# Shaping a minibinder against a Pseudomonas DUF4381 protein

The target is a DUF4381 domain-containing protein from Pseudomonas.

Target sequence: MPAPEAAAVEIGDWPTWGAFVLAGISLLWQFVNEWRSSKKQKLSYQLSRIESLEAGVAEVRSYAMSYWLQPEQAGARDGIMLIHHLRELSVSASRYESFLWHSVKTDVLQLKVETTGSKFQVADRPQLQPGDPFIKSFMATAADLSRRLKDRKDQLEK

Starting minibinder: SNREEARRIAEYVIDQALEAIRDGDREKYDNIIQGSILMERRYRAARAAAGGMPEEELARRIVEDMRRVFRAAGL

Folding the sequences together gives this model.
Amino acid sequence: MPAPEAAAVEIGDWPTWGAFVLAGISLLWQFVNEWRSSKKQKLSYQLSRIESLEAGVAEVRSYAMSYWLQPEQAGARDGIMLIHHLRELSVSASRYESFLWHSVKTDVLQLKVETTGSKFQVADRPQLQPGDPFIKSFMATAADLSRRLKDRKDQLEK
Amino acid sequence: SNREEARRIAEYVIDQALEAIRDGDREKYDNIIQGSILMERRYRAARAAAGGMPEEELARRIVEDMRRVFRAAGL
Repeated sequence: MPAPEAAAVEIGDWPTWGAFVLAGISLLWQFVNEWRSSKKQKLSYQLSRIESLEAGVAEVRSYAMSYWLQPEQAGARDGIMLIHHLRELSVSASRYESFLWHSVKTDVLQLKVETTGSKFQVADRPQLQPGDPFIKSFMATAADLSRRLKDRKDQLEK
Repeated sequence: SNREEARRIAEYVIDQALEAIRDGDREKYDNIIQGSILMERRYRAARAAAGGMPEEELARRIVEDMRRVFRAAGL
């Protein structure tokens, strides 16, 4: 094999380099994760938790919409509530991962990235319009997440 | 350059992951891993959508996206 690839890492090689790093670290992480206590889940409990997550996604969507459709001064409280609900959603996705789906934590992080753009909590940020691509993007991400939660709930009920 | 900045960000992220391992901070490590997975997904999407975009412009957009993703992941 050719000489040191690590010294020649470029932006175009990020996916490959990232996969290599993730593979090495993931083996160690699997050992650590085996020590975390597993949670026993009953169907009724699992369905209740998924419904709570659906509500959490709806809250994130609502506060994000309210926040971005107002100037920062008027939307400051909604921004705080958005952060709160994103945090709760992240915790819940991690806690209940075992009966959701493989990428649920990444999908929640995607929603967090999409709802908190580069101008989040910046004093002079522009007030957005409802048709703004930024708003359409986080609404679509939230809708996808809600759909997957509903699909998972339906799957468990079978 | 944007390529150098992307490399600096990637090196910082790896250093933070190693620090999390040394400190036993499982939450920080998991957040970094999720951020890295998400960045790979977003990079693939951005590359597929780039069309004839100059490589330097794509690199600039990727650097900004890396900042957004890893800030959201807690870095």

Every structure and outcome here is a computer prediction, with no laboratory measurement behind it.

## Arginines on the binder's three helices

Round 1 changes Arg68 to Asn in binder helix 3. The arginine rests against target Val113 and hydrogen-bonds to its backbone. The edit improves predicted affinity, so this variant becomes the parent, the design on which further edits are made. The binder shifts: Asn68 meets target loop residues Gly117 and Ser118, and binder Arg71 hydrogen-bonds to the Gly117 backbone. The shorter side chain may let the helix settle against this loop.

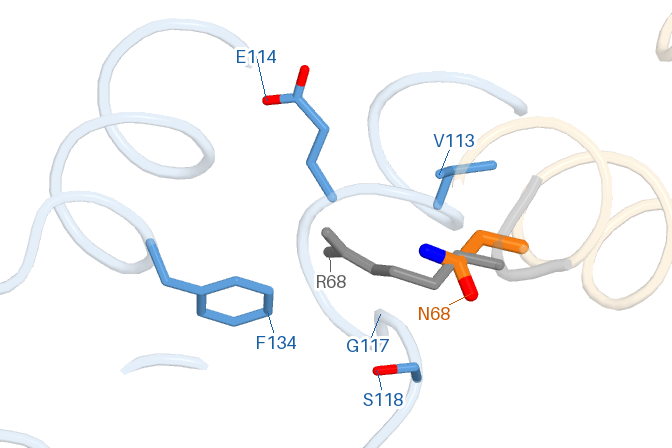
Arg68 to Asn, with the old side chain gray, the new one orange, and target residues including Val113, Gly117 and Ser118 blue. Dashes in these pictures mark polar contacts in a single prediction; only those that persist from model to model count as bonds in the text.

Round 2 changes Arg3 to Ser in helix 1, where the arginine has no lasting target contact. In this variant, modelled binding is far weaker than in the parent. No reliable pose emerges, and the contacts do not explain the loss.

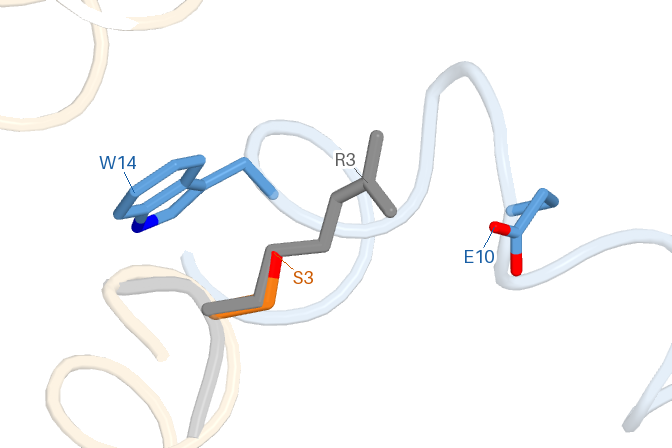
Arg3 to Ser, overlaid on the parent's pose, with target Glu10 and Trp14.

Round 3 changes Arg42 to Leu in helix 2, replacing the salt-bridge partner of target Glu114. For predicted binding, the edit is highly detrimental. The binder cannot be placed with confidence, probably because leucine offers the glutamate neither a positive charge nor a hydrogen bond.

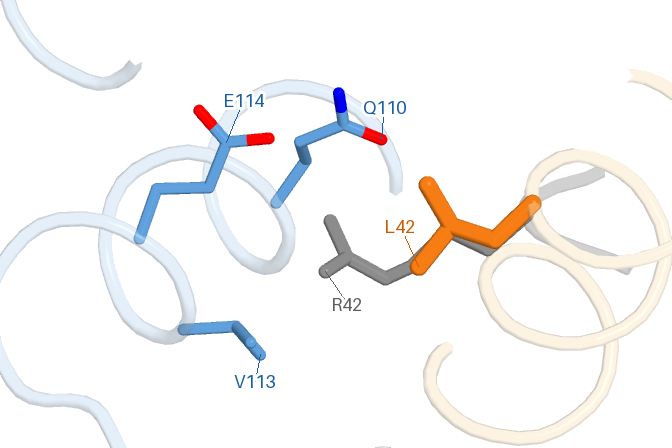
Arg42 to Leu, overlaid on the parent's pose, with target Gln110, Val113 and Glu114.

## Nonpolar contacts and their surroundings

Round 4 changes Val69 to Ile in helix 3, where the valine lies against target Val113. Predicted affinity decreases, and the parent stays. The variant's pose is uncertain, but the loss suggests that even one extra carbon fits poorly here.

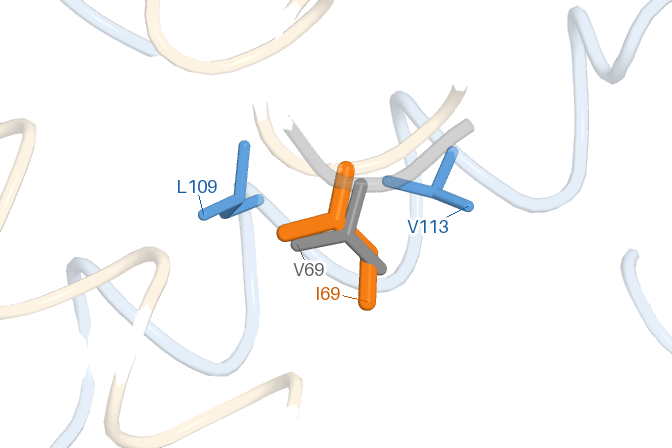
Val69 to Ile, with target Leu109 and Val113.

Round 5 combines Ile14 to Arg in helix 1 with Ile37 to Leu in helix 2. In the parent, Ile14 has no stable target contact, while Ile37 grazes target Leu22 and Thr106. The pair improves predicted affinity and is carried forward. The pose shifts, with Arg14 finding no steady partner and Leu37 only brushing Thr106. These contacts offer little explanation, and neither edit can be credited alone.

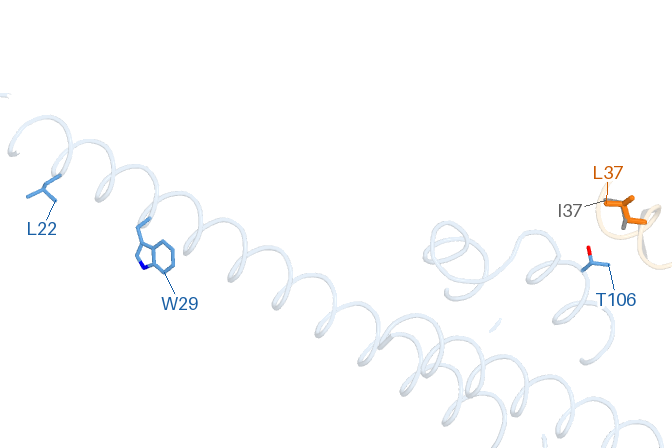
Ile37 to Leu, with target Leu22, Trp29 and Thr106.

Round 6 changes Asp15 to Glu, at a helix 1 position without a regular target partner. Modelled binding is about as strong as in the parent, which is retained. Glu15 also lacks a partner. Binder Arg41 gains a hydrogen bond to target Gln110, with no evident benefit.

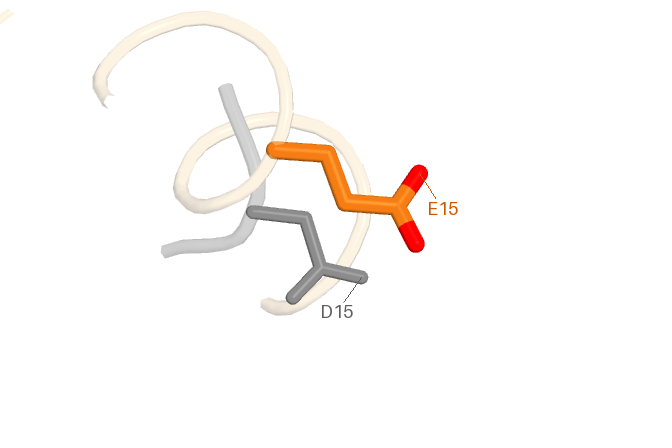
Asp15 to Glu, with no target residue close enough to draw.

Round 7 changes Ala73 to Leu in helix 3, where the alanine's methyl group touches target Leu109. As far as computed binding goes, this is very harmful. Leu73 still touches Leu109, and the bond from binder Arg41 to target Gln110 appears. However, binder Asp30 loses its salt bridge to target Lys105, and binder Glu64 and Asn68 both lose target Ser118. The bulkier side chain may wedge the surfaces apart.

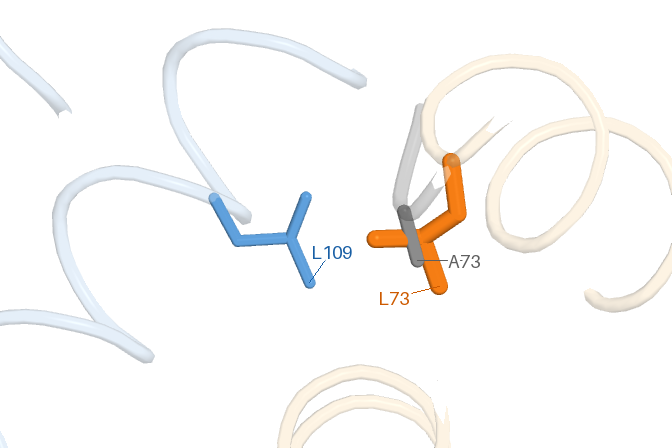
Ala73 to Leu, with target Leu109.

Round 8 changes Val69 to Met, returning to the contact with target Val113. Expected affinity falls sharply. No dependable pose is found, which suggests that methionine's flexibility cannot make up for its length.

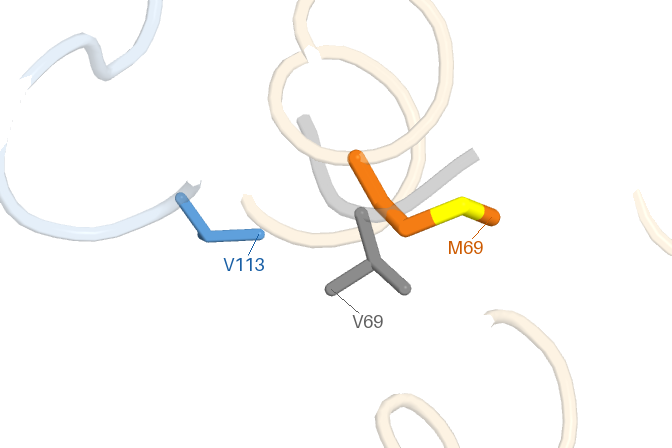
Val69 to Met, overlaid on the parent's pose, with target Val113.

Round 9 changes Val69 to Phe at the same contact. The edit greatly weakens predicted affinity. The binder's placement is again unresolved. Isoleucine, methionine and phenylalanine are all hydrophobic and all larger than valine, so limited space is the likely common problem.

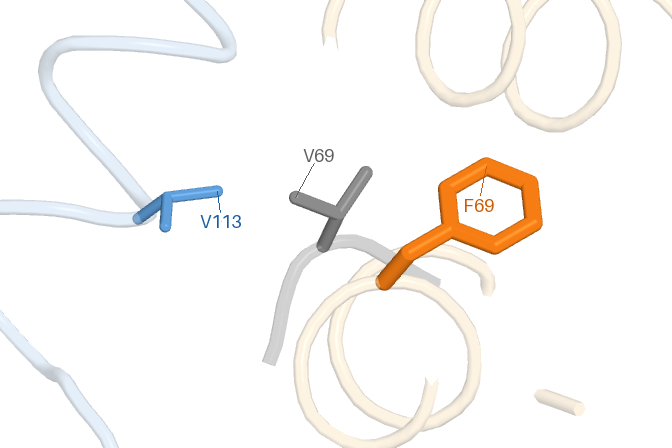
Val69 to Phe, overlaid on the parent's pose, with target Val113.

## Binder helix 2 along the target helix

Round 10 pairs Leu38 to Thr with Val69 to Ile. Leu38 nestles among target Thr106, Leu109 and Gln110, while Val69 meets target Val113. In the double variant, predicted binding is far weaker than in the parent. There is no trustworthy pose. The smaller, polar threonine may fill its site poorly, but Ile69 is already unfavorable in round 4, on an earlier parent, so each edit's share is unclear.

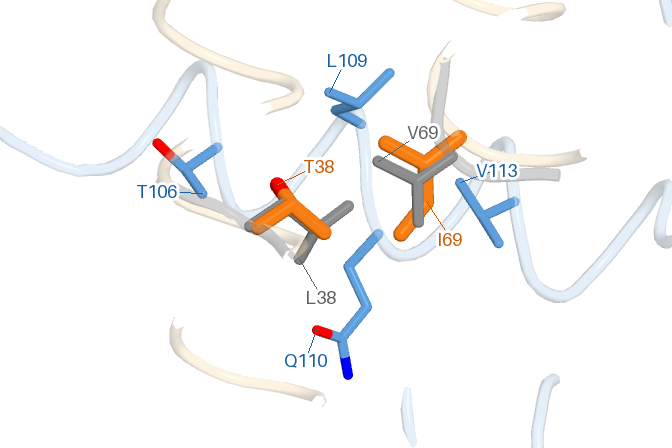
Leu38 to Thr and Val69 to Ile, overlaid on the parent's pose, with target Thr106, Leu109, Gln110 and Val113.

Round 11 changes Arg41 to Glu, where the arginine forms a salt bridge with target Asp107. For modelled binding, the reversal is severely detrimental. No clear docking arrangement results, plausibly because two negative charges now repel where opposite charges attract in the parent.

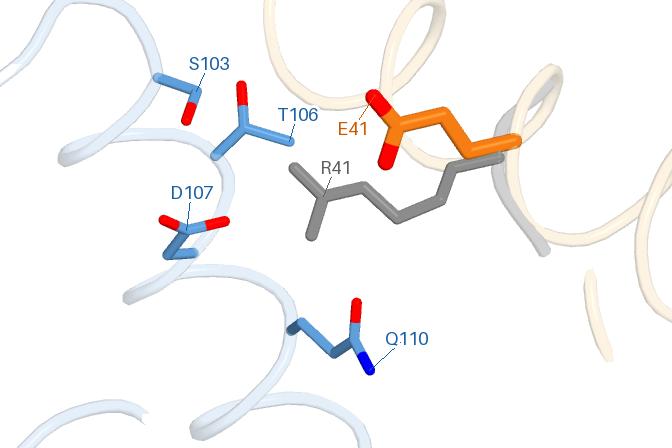
Arg41 to Glu, with target Ser103, Thr106, Asp107 and Gln110.

Round 12 changes Leu38 to Gly, at the contact with target Thr106, Leu109 and Gln110. Predicted affinity drops steeply, and the round 5 design remains the parent. The variant has no convincing pose. Glycine has no side chain to bury and tends to destabilize helices, and either could contribute.

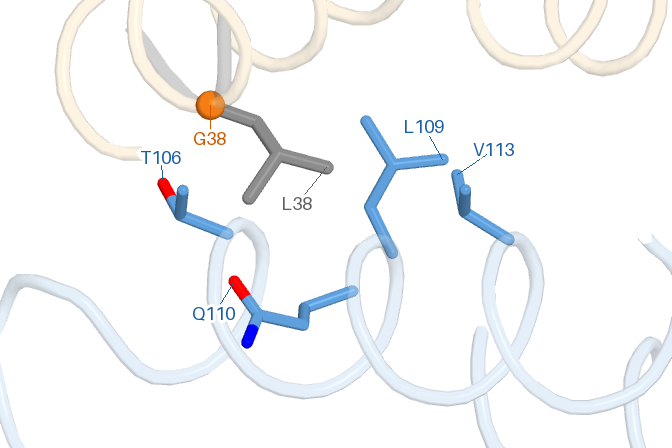
Leu38 to Gly, overlaid on the parent's pose, with target Thr106, Leu109, Gln110 and Val113.

## The periphery and the target loop

Round 13 changes Met39 to His in helix 2. In the parent, the methionine makes no persistent target contact. The edit improves predicted affinity and gives a new parent. His39 makes no persistent contact either, but binder Arg41 gains its hydrogen bond to target Gln110. That bond also appears in rounds 6 and 7 without an improvement, so it is at most a partial explanation.

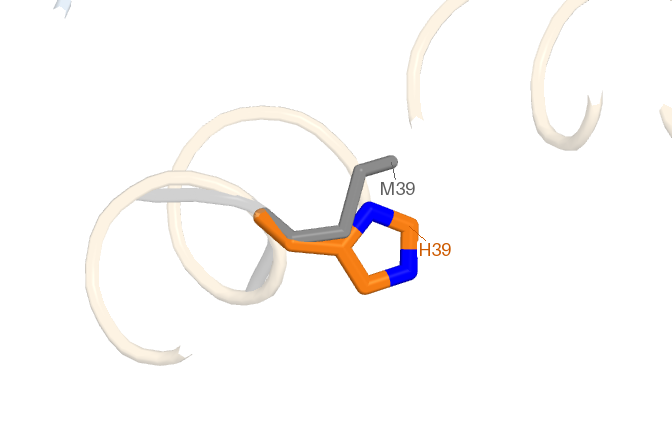
Met39 to His, with no target residue near enough to show.

Round 14 changes Asn68 to Ala, where the asparagine now leans on target Ser118. In this variant, computed binding is much weaker than in the parent. Ala68 only skims target Val113, and is probably too short to reach the loop.

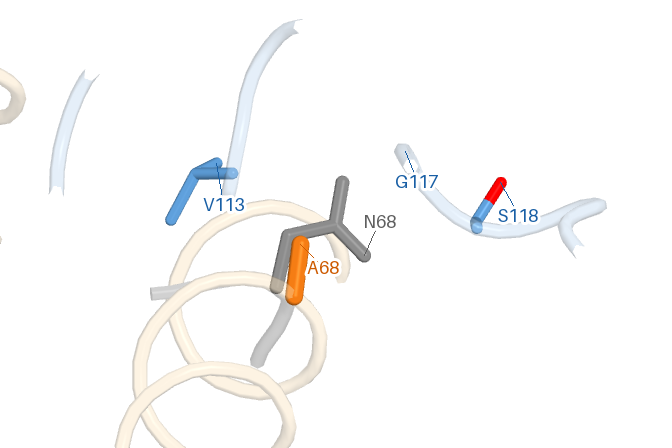
Asn68 to Ala, with target Val113, Gly117 and Ser118.

Round 15 changes Asn68 to Arg, restoring the starting residue at the position that touches target Ser118. For predicted binding, this is strongly detrimental, and Asn68 stays. The pose is ill defined. As round 1 also suggests, a compact polar side chain seems to suit this site better than a long, charged one.

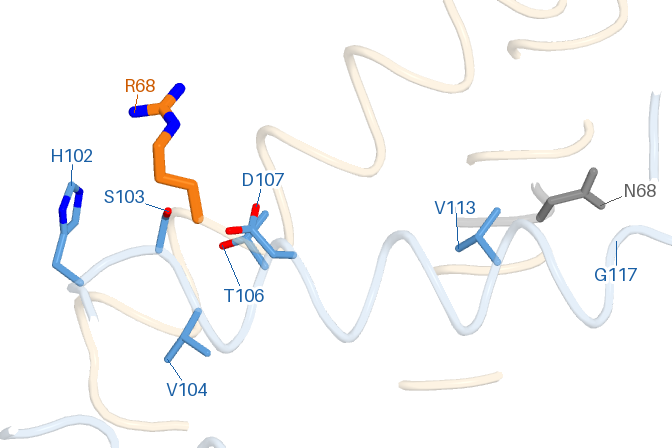
Asn68 to Arg, overlaid on the parent's pose, with target residues including Val113 and Gly117.

Round 16 repeats Asp15 to Glu, with the aspartate still lacking a steady target contact. Predicted affinity increases, and the edit is kept. Glu15 gains no partner, so the contacts leave this unexplained. The parent differs from that of round 6 only by His39, which suggests that an edit's effect can depend on the surrounding sequence.

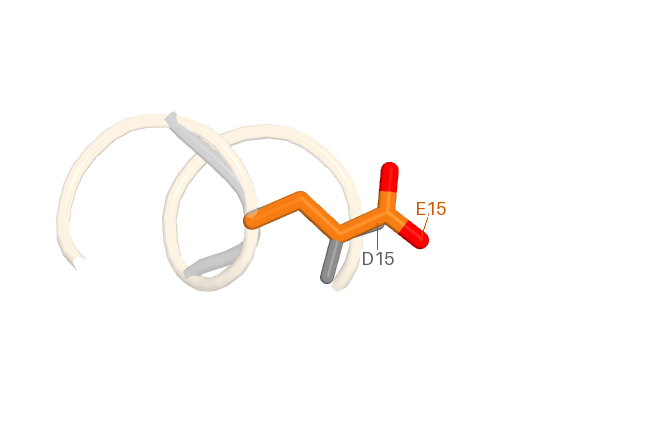
Asp15 to Glu, with the parent overlaid on the variant's pose and no target residue close enough to draw.

## The interface as a whole

The round 16 design is the best overall, with far better predicted binding than the start. It carries Ile14 to Arg, Asp15 to Glu, Ile37 to Leu, Met39 to His and Arg68 to Asn.

Final minibinder: SNREEARRIAEYVREQALEAIRDGDREKYDNIIQGSLLHERRYRAARAAAGGMPEEELARRIVEDMRNVFRAAGL

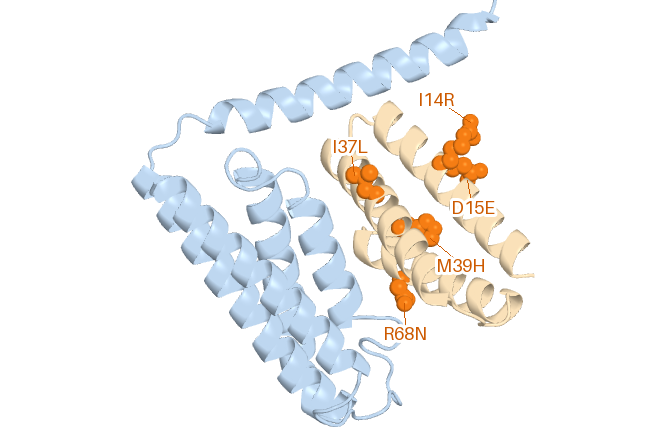
The final complex, with the target pale blue, the binder pale orange and side chains that differ from the start as orange spheres.

The predictions favor a binder whose helices 2 and 3 cover the target helix from Lys105 to Glu114 and the loop beyond it. On helix 2, they favor complementary charges: binder Asp30, Arg41 and Arg42 pair with target Lys105, Asp107 and Glu114, respectively. Among these, binder Gln34 hydrogen-bonds to target Thr106, and binder Leu38 supplies hydrophobic bulk.

On helix 3, they favor small nonpolar side chains, with binder Val69, Ala72 and Ala73 fitting against the patch formed by target Leu109, Lys112 and Val113. The binder's polar Glu64 and Asn68 engage the target loop. The roles of Asp30, Gln34, Glu64 and Ala72 rest on modelled contacts alone, since no round edits them. Positions with little direct contact also count: the predictions prefer Arg3, His39, the Arg14 and Leu37 pair, and Glu15 once His39 is present.

The changes to avoid in the binder, as predicted, are losing the positive charge at 41 or 42, stripping the side chain from 38, enlarging 69 or 73, and replacing Asn68 with something as short as alanine or as long as arginine.